# Mutations in an antibody Fv directed at copper-exporting P-type ATPase A

The target was copper-exporting P-type ATPase A from Gammaproteobacteria.

Target sequence: MATIQLALLGLTCGGCVKKVKEALEQVNGVETVLVELDSAEINGTASTEDLIEAIETAGFEAQIK

Starting Fv, numbered sequentially along each chain: VH: EVHLVESGGALVKPGGSLKLSCAASGFTLSKYPMSWVRQTPDKRLEWVATIFGGDDDIYYPDSVKGQFTISRDNAKNTLYLQMSSLKSEDTAMYYCSIAITPAMKYWGQGTSVTVSS VL: DVLMTQTPLSLPVSLGDQASISCKSSQSLVDEDGNKFLEWYLQKPGQSPKLLVYKVSERVSGVPDRFSGSGSGTDFTLKISRVEAEDLGTYYCFQGKYDPFAFGGGTKLEIK

A model of the two together, with the target as the first chain:
Amino acid sequence: MATIQLALLGLTCGGCVKKVKEALEQVNGVETVLVELDSAEINGTASTEDLIEAIETAGFEAQIK
Amino acid sequence: EVHLVESGGALVKPGGSLKLSCAASGFTLSKYPMSWVRQTPDKRLEWVATIFGGDDDIYYPDSVKGQFTISRDNAKNTLYLQMSSLKSEDTAMYYCSIAITPAMKYWGQGTSVTVSS
Amino acid sequence: DVLMTQTPLSLPVSLGDQASISCKSSQSLVDEDGNKFLEWYLQKPGQSPKLLVYKVSERVSGVPDRFSGSGSGTDFTLKISRVEAEDLGTYYCFQGKYDPFAFGGGTKLEIK
Repeated sequence: MATIQLALLGLTCGGCVKKVKEALEQVNGVETVLVELDSAEINGTASTEDLIEAIETAGFEAQIK
Repeated sequence: EVHLVESGGALVKPGGSLKLSCAASGFTLSKYPMSWVRQTPDKRLEWVATIFGGDDDIYYPDSVKGQFTISRDNAKNTLYLQMSSLKSEDTAMYYCSIAITPAMKYWGQGTSVTVSS
Repeated sequence: DVLMTQTPLSLPVSLGDQASISCKSSQSLVDEDGNKFLEWYLQKPGQSPKLLVYKVSERVSGVPDRFSGSGSGTDFTLKISRVEAEDLGTYYCFQGKYDPFAFGGGTKLEIK
């Protein structure tokens, strides 16, 4: 169980926030997700690498905080 | 340095077509939302298209849906707006814009489209 | 569609005055997680619009602190505590929460 904090790039709208949240919730090991326009906080056992890949596949960019 | 340059604006007759370009430098176009926004002669701003990065989600307001097509060419780092069936109300300065973060949003200088008989 | 109503349409001022510009939306621009989708732009004569304020109240780097954005829900204000010549132009609010995204009609800040 870990808390991972990511900086987000390319989110501008309500639909962007929902899309990123949905992408992160689909990753194995994710328990809770909070997505804001410029950051995300994820709790669970998912790796940082898997979380970033999910965000990038959804069309956005993420970096470790 | 993020830099956007629009081109392709012209005087066209009603019913005509035009393709606008927005050449981008200083960033990779395919990762960030890019938009076309127009400013009519009365100075009102109207959003007319957005393309999101990654999976090419595309949105239009009903006012131009089916009339305008946004696209991009990642090899040329260029955004396009294909406009068809142009009407006088489409007369405007057309800007492209990019949003990298909520705080980092950039616009080009605009390209002028006039639709007149 | 979300309606964005700006008042006044024209705001004549003397340099050094306070200025206050209103933007009202027909739907809330704050989501259930507290994200805020209201922005303010300034378009100076002959230029493209530039972002001044995002998330209702956050100034872009380099924007002077005499600019202050406030509000929540549907009622938003941009205040300029001491107007300078470089502040003249047209101010637009913008909502990015709902498709279609929309600008307010603009407020022209000008010398009386």

All structures and binding effects described here were computed, and none was measured.

## Heavy-chain contacts around target Cys13 and Cys16

The predicted effect of heavy-chain Phe52Tyr and Gly53Pro on binding, judged against the starting design, was a large improvement. In CDR-H2, Phe52 had rested against target Cys13, Cys16 and Phe60. Tyr52 kept the cysteines and reached target Gly15 and Lys19, while Pro53 covered target Gly59 and Phe60, where glycine had offered little surface.

Nearby, heavy-chain Lys31 formed a salt bridge with target Glu61, replacing a hydrogen bond from heavy-chain Tyr32. Heavy-chain Lys105 bonded to the backbone of target Thr12, light-chain Glu32 paired with target Lys21, and contacts with target Gly10 faded. Broader packing may explain the gain, although neither mutation could be credited alone. Both were carried forward.

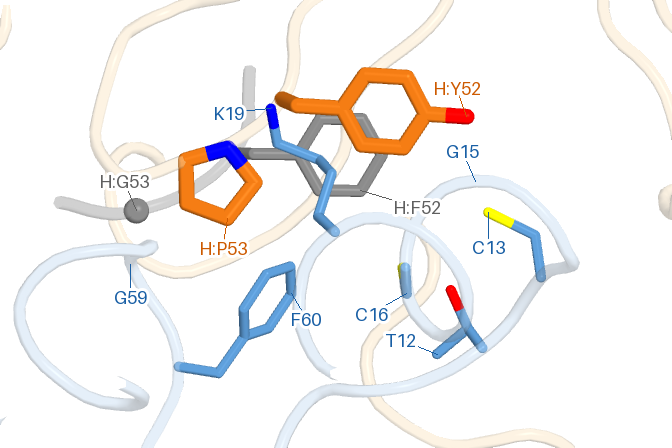
Heavy-chain Phe52Tyr and Gly53Pro are shown with old side chains in gray, new ones in orange, and target residues including Cys13, Cys16, Lys19 and Phe60 in blue. These views use one predicted model apiece and draw its polar contacts as dashes; the text follows the consensus of the predictions, so the two can differ.

With heavy-chain Pro33Leu in place, predicted binding was much stronger than for the running best. This CDR-H1 position only grazed the target, near Gly10, Thr12 and Cys16 as proline and near Thr12, Cys13 and Cys16 as leucine. Light-chain Phe37 gained packing against target Val17, but the contacts did not account for so large a change. Leu33 was retained.

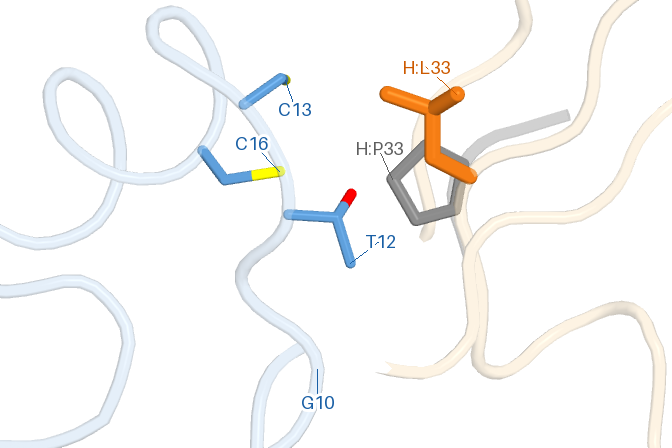
Heavy-chain Pro33Leu is shown beside target Gly10, Thr12, Cys13 and Cys16.

The heavy-chain Leu33Phe and Tyr52Asp substitutions sharply reduced predicted affinity. The mutant could not be placed reliably on the target, so its contacts were unknown. Aspartate removed the ring that had covered the target cysteines, and phenylalanine may have crowded the same area. Neither was kept.

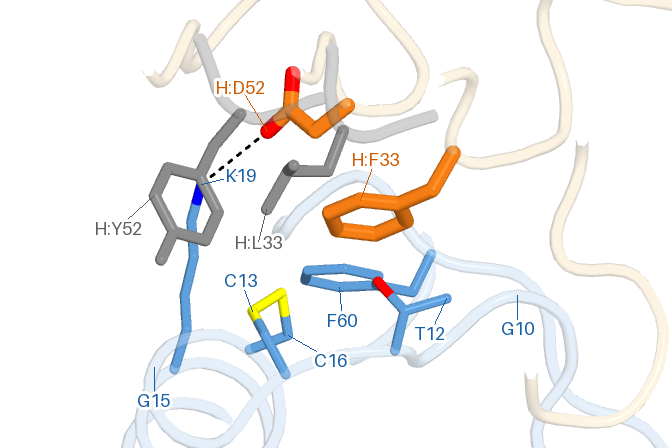
Heavy-chain Leu33Phe and Tyr52Asp are shown with target Thr12, Cys13, Cys16 and Lys19.

## CDR-H2 and CDR-L1 on either side of the target helix

All told, the mutant with heavy-chain Gly54Ser and light-chain Asp31Ser was predicted to bind far more weakly than the running best and was discarded. Gly54 had brushed target Ala58 and Gly59, and Asp31 had brushed target Val17. Neither serine held a consistent contact, and light-chain Glu32 lost its salt bridge to target Lys21. Either original residue may have helped to shape its loop.

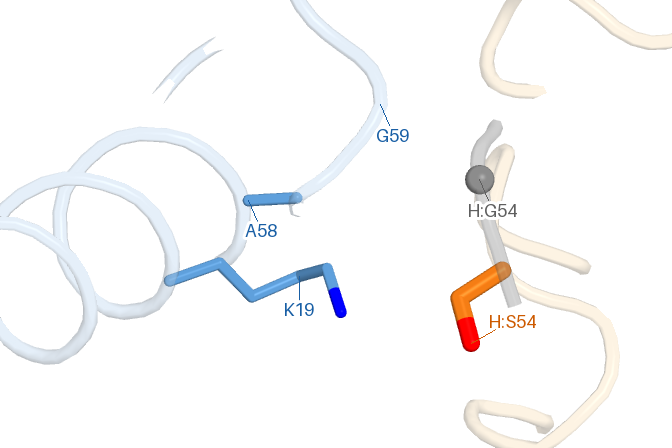
Heavy-chain Gly54Ser is shown near target Lys19, Ala58 and Gly59.

The modelled complex with the light-chain Glu32Gly and Asn35Leu mutant was much less tight than that of the running best, and no dependable binding mode emerged. Glu32 had paired with target Lys21, while Asn35 had lain against target Glu36 and hydrogen-bonded to the backbone of Val35 and Leu37. Glycine has no charge and leucine no side-chain amide, so the loss of these polar links was a plausible cause. Both mutations were dropped.

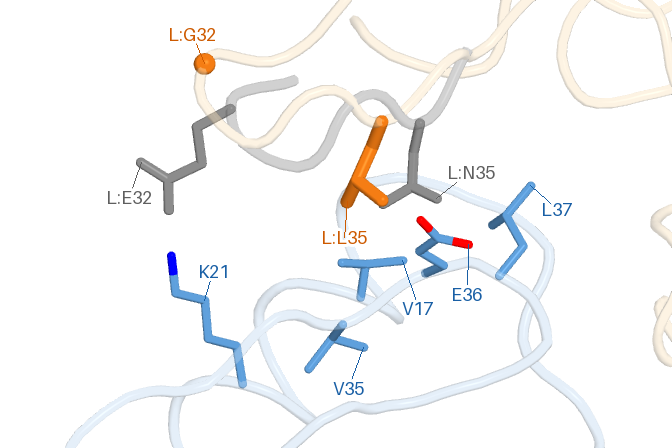
Light-chain Glu32Gly and Asn35Leu are shown with target Lys21, Val35, Glu36 and Leu37.

In terms of predicted binding, heavy-chain Tyr52Leu made the Fv far inferior to the running best, and it was not adopted. The mutant's position on the target was uncertain. This single mutation suggested that hydrophobicity alone was insufficient, probably because a branched side chain could not span target Cys13, Gly15, Cys16 and Lys19 as the flat ring had.

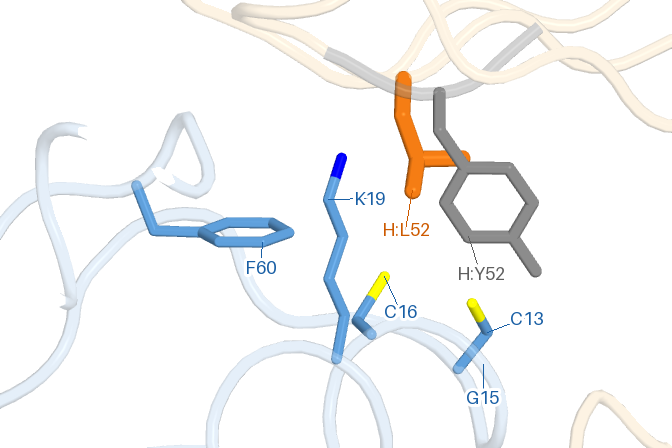
Heavy-chain Tyr52Leu is shown against target Cys13, Gly15, Cys16, Lys19 and Phe60.

The computed effect of heavy-chain Thr28Pro and light-chain Asp33Tyr, judged against the running best, was an improvement in binding. Heavy-chain position 28 made no lasting target contact in either form. Light-chain Asp33 had formed a salt bridge with target Lys21, touched Leu34 and bonded to the Val35 backbone, whereas Tyr33 lay across all of these residues and Val17.

The link from light-chain Glu32 to target Lys21 was lost, as was the packing of light-chain Phe37 against target Val17. This largely aliphatic patch may suit a ring better than a carboxylate, although an indirect contribution from Pro28 could not be excluded. Both mutations joined the running best.

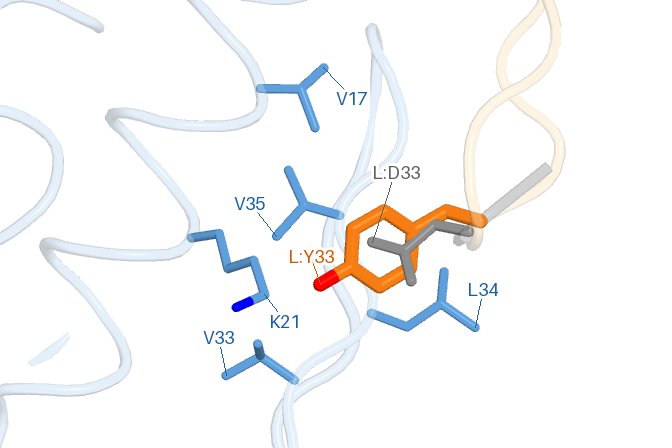
Light-chain Asp33Tyr is shown with target Val17, Lys21, Leu34 and Val35.

## CDR-H3 and the surroundings of target Lys19

With heavy-chain Pro102Tyr in place, predicted binding was weaker than for the running best. Both residues packed against target Leu37, so the larger side chain found no new partner, and heavy-chain Lys105 lost its hydrogen bond to the target Thr12 backbone. Proline, which may hold CDR-H3 in a suitable shape, was kept.

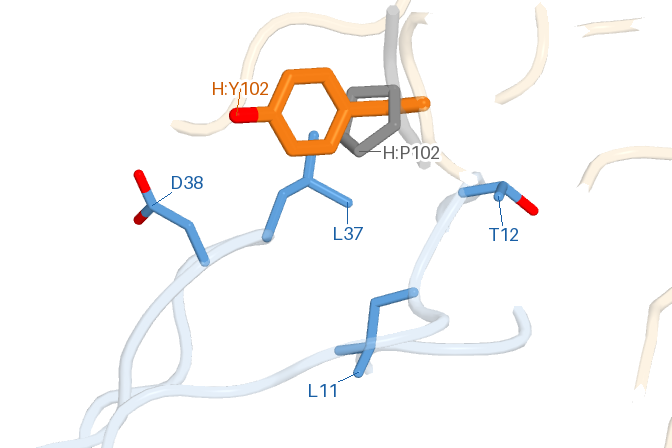
Heavy-chain Pro102Tyr is shown beside target Leu11, Thr12, Leu37 and Asp38.

The heavy-chain Asp57Arg and light-chain Lys97Val substitutions greatly reduced computed affinity. Asp57 had paired with target Lys19, whereas Arg57 paired with target Glu22, and the heavy-chain Pro53 backbone gained a hydrogen bond to Lys19. Light-chain position 97 skimmed target Gly14 and Gly15 in both forms. Charge reversal beside Lys19 was a likely cost, though it was not tested alone. The pair was set aside.

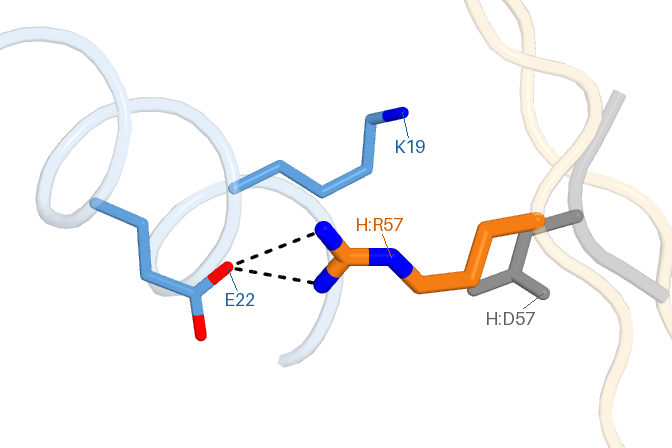
Heavy-chain Asp57Arg is shown with target Lys19 and Glu22.

Overall, the heavy-chain Ile100Phe mutant was predicted to bind about as well as the running best. Either side chain made only marginal contact with target Gly10 and Thr12, so the ring apparently added no useful packing. Ile100 stayed.

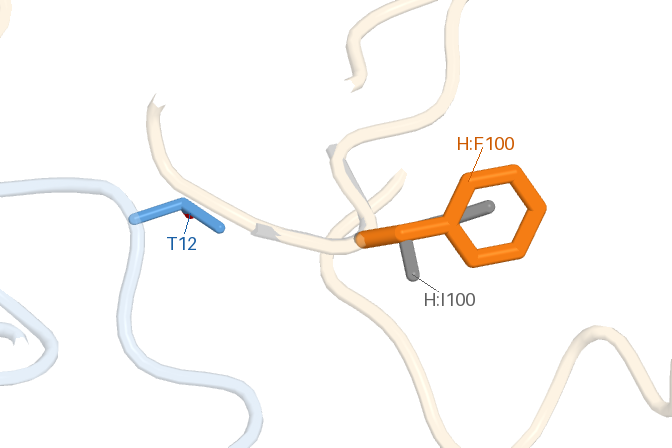
Heavy-chain Ile100Phe is shown near target Thr12.

The complex with the heavy-chain Tyr52Asp and light-chain Phe101Ala mutant was predicted to be far less tight than that of the running best. Asp52 formed a salt bridge with target Lys19 but gave up the packing on the cysteines, and Ala101 no longer reached target Cys13. Heavy-chain Lys105 exchanged its hydrogen bond to target Thr12 for packing, light-chain Glu32 regained target Lys21, and light-chain Asn35 settled against target Leu37. These gains seemingly could not replace the aromatic cover around Cys13, and neither mutation was kept.

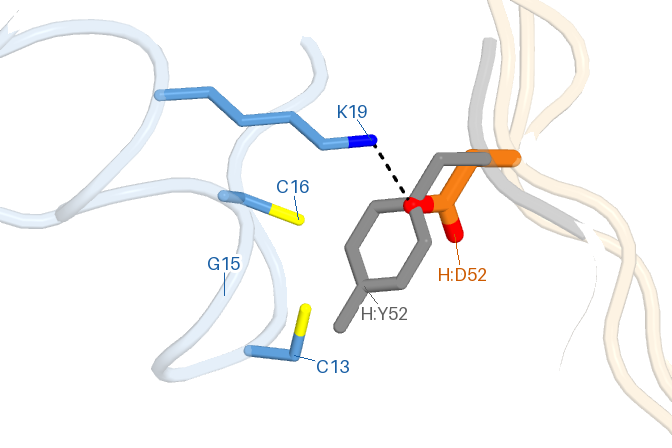
Heavy-chain Tyr52Asp is shown with target Cys13, Gly15, Cys16 and Lys19.

For modelled binding, heavy-chain Pro102Phe left the Fv far inferior to the running best and was rejected. Proline had sat against target Leu37, but the mutant yielded no trustworthy arrangement for comparison. Together with the tyrosine result, this suggested that the position tolerated large aromatic residues poorly.

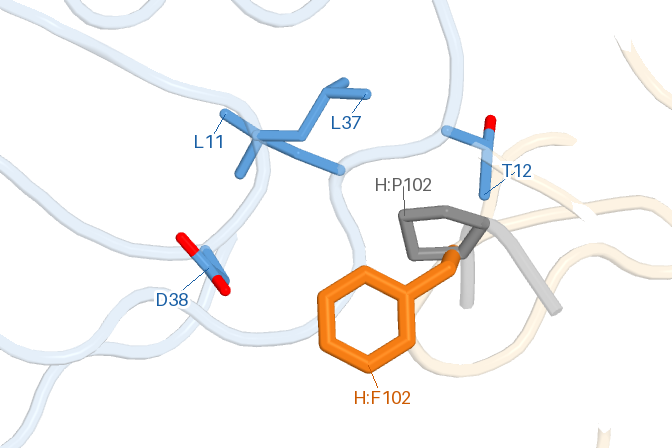
Heavy-chain Pro102Phe is shown beside target Leu11, Thr12, Leu37 and Asp38.

## Aromatic positions in CDR-H2 and CDR-L1

The predicted effect of heavy-chain Tyr52Leu and Gly54Ala, judged against the running best, was a large reduction in binding. No reliable complex was obtained. Removing the ring from the target cysteines with Tyr52Leu had already been costly alone, so any effect of alanine near target Ala58 and Gly59 was unresolved. Both were discarded.

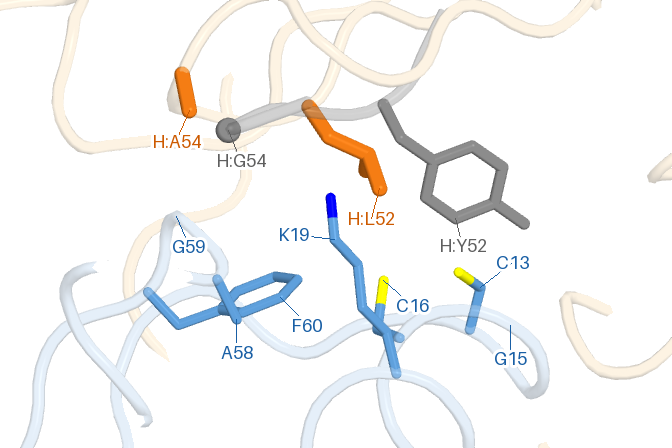
Heavy-chain Tyr52Leu and Gly54Ala are shown with target Cys13, Cys16, Lys19, Ala58 and Gly59.

With light-chain Phe37Trp in place, computed binding was much weaker than for the running best. Tryptophan kept the contacts of phenylalanine with target Cys13, Gly14 and Leu37 and added Thr12 and Val17, so lost contacts did not explain the result. The larger ring may have strained an already snug site. Phe37 was retained.

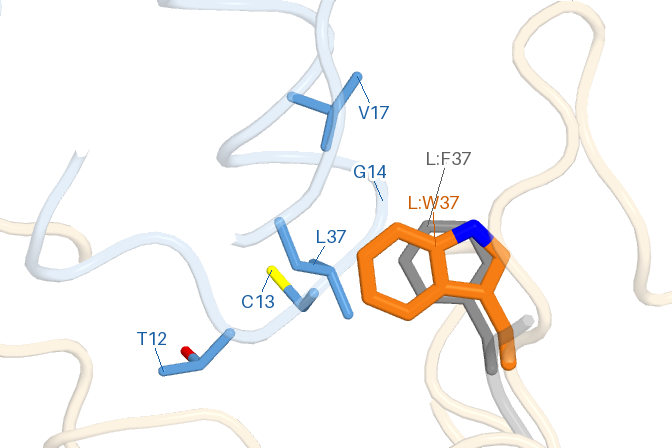
Light-chain Phe37Trp is shown among target Thr12, Cys13, Gly14, Val17 and Leu37.

The heavy-chain Tyr52Gly and Asp55Arg substitutions lowered predicted affinity steeply and left the binding geometry uncertain. Glycine removed the side chain that had lain along the target helix, while arginine put a positive charge where Asp55 had paired with target Lys19. Either could have been responsible, and neither was adopted.

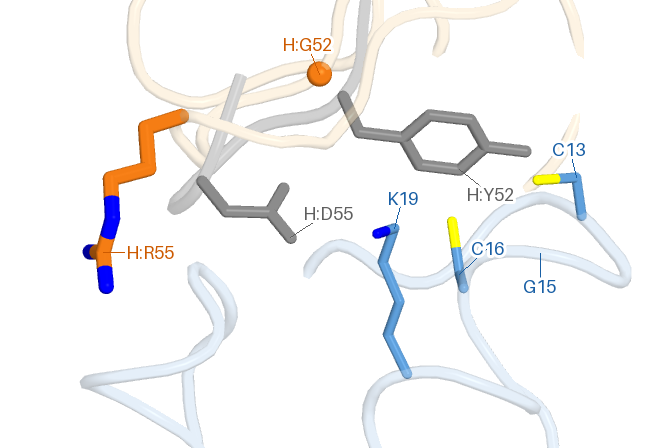
Heavy-chain Tyr52Gly and Asp55Arg are overlaid on the earlier design's pose, with target Cys13, Gly15, Cys16 and Lys19.

All told, the mutant with heavy-chain Tyr52Trp and light-chain Tyr33Asp was expected to bind far more weakly than the running best. Trp52 touched the same target residues as tyrosine. Asp33 lost the packing on target Val17 but recovered its polar links to target Lys21 and Val35, and light-chain Glu32 again paired with Lys21. The bulk of tryptophan, the missing light-chain ring or both may have been responsible. The running best was unchanged.

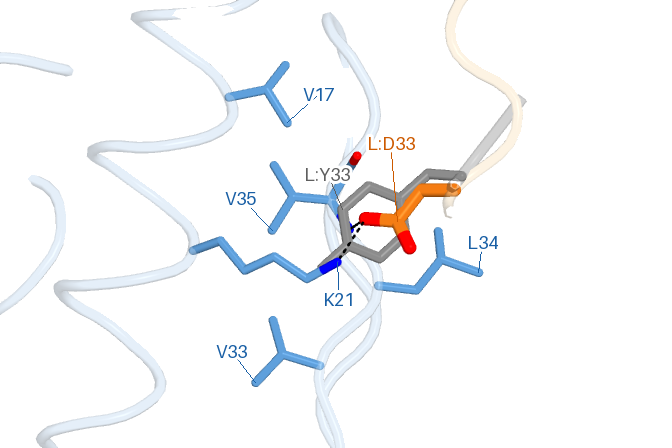
Light-chain Tyr33Asp is shown with target Val17, Lys21, Leu34 and Val35.

## The interface as a whole

The best design carried heavy-chain Thr28Pro, Pro33Leu, Phe52Tyr and Gly53Pro with light-chain Asp33Tyr. Its interface was modelled with confidence, and it was predicted to bind far better than the starting Fv.

Final sequence: VH: EVHLVESGGALVKPGGSLKLSCAASGFPLSKYLMSWVRQTPDKRLEWVATIYPGDDDIYYPDSVKGQFTISRDNAKNTLYLQMSSLKSEDTAMYYCSIAITPAMKYWGQGTSVTVSS VL: DVLMTQTPLSLPVSLGDQASISCKSSQSLVDEYGNKFLEWYLQKPGQSPKLLVYKVSERVSGVPDRFSGSGSGTDFTLKISRVEAEDLGTYYCFQGKYDPFAFGGGTKLEIK

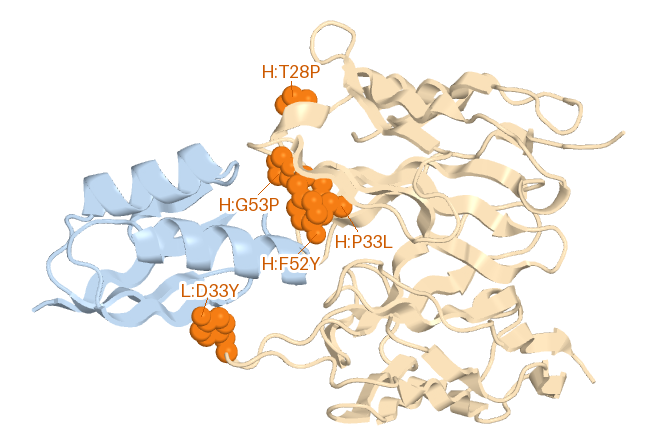
The final complex is shown with the target in pale blue, the Fv in pale orange, and side chains that differ from the start as orange spheres.

The predictions favored closely fitting aromatic rings around target Cys13 and the adjoining helix, supplied by heavy-chain Tyr52 and light-chain Phe37 and Phe101. The preferred design extended this packing with heavy-chain Pro53 on target Gly59 and Phe60, heavy-chain Pro102 on target Leu37, and light-chain Tyr33 across target Val17, Lys21, Leu34 and Val35. Leucine was favored over proline at heavy-chain position 33 despite little direct contact.

At the polar positions, the favored design placed acidic heavy-chain Asp55 and Asp57 beside target Lys19 and basic heavy-chain Lys31 beside target Glu61. Heavy-chain Lys105 and light-chain Asn35 and Gly96 hydrogen-bonded to the target backbone.

The predictions disfavored non-aromatic residues at heavy-chain position 52, tyrosine or phenylalanine at heavy-chain position 102, and tryptophan at light-chain position 37. On the evidence of paired mutations only, they also disfavored arginine near target Lys19, tryptophan at heavy-chain position 52, and replacement of heavy-chain Gly54 or light-chain Asn35.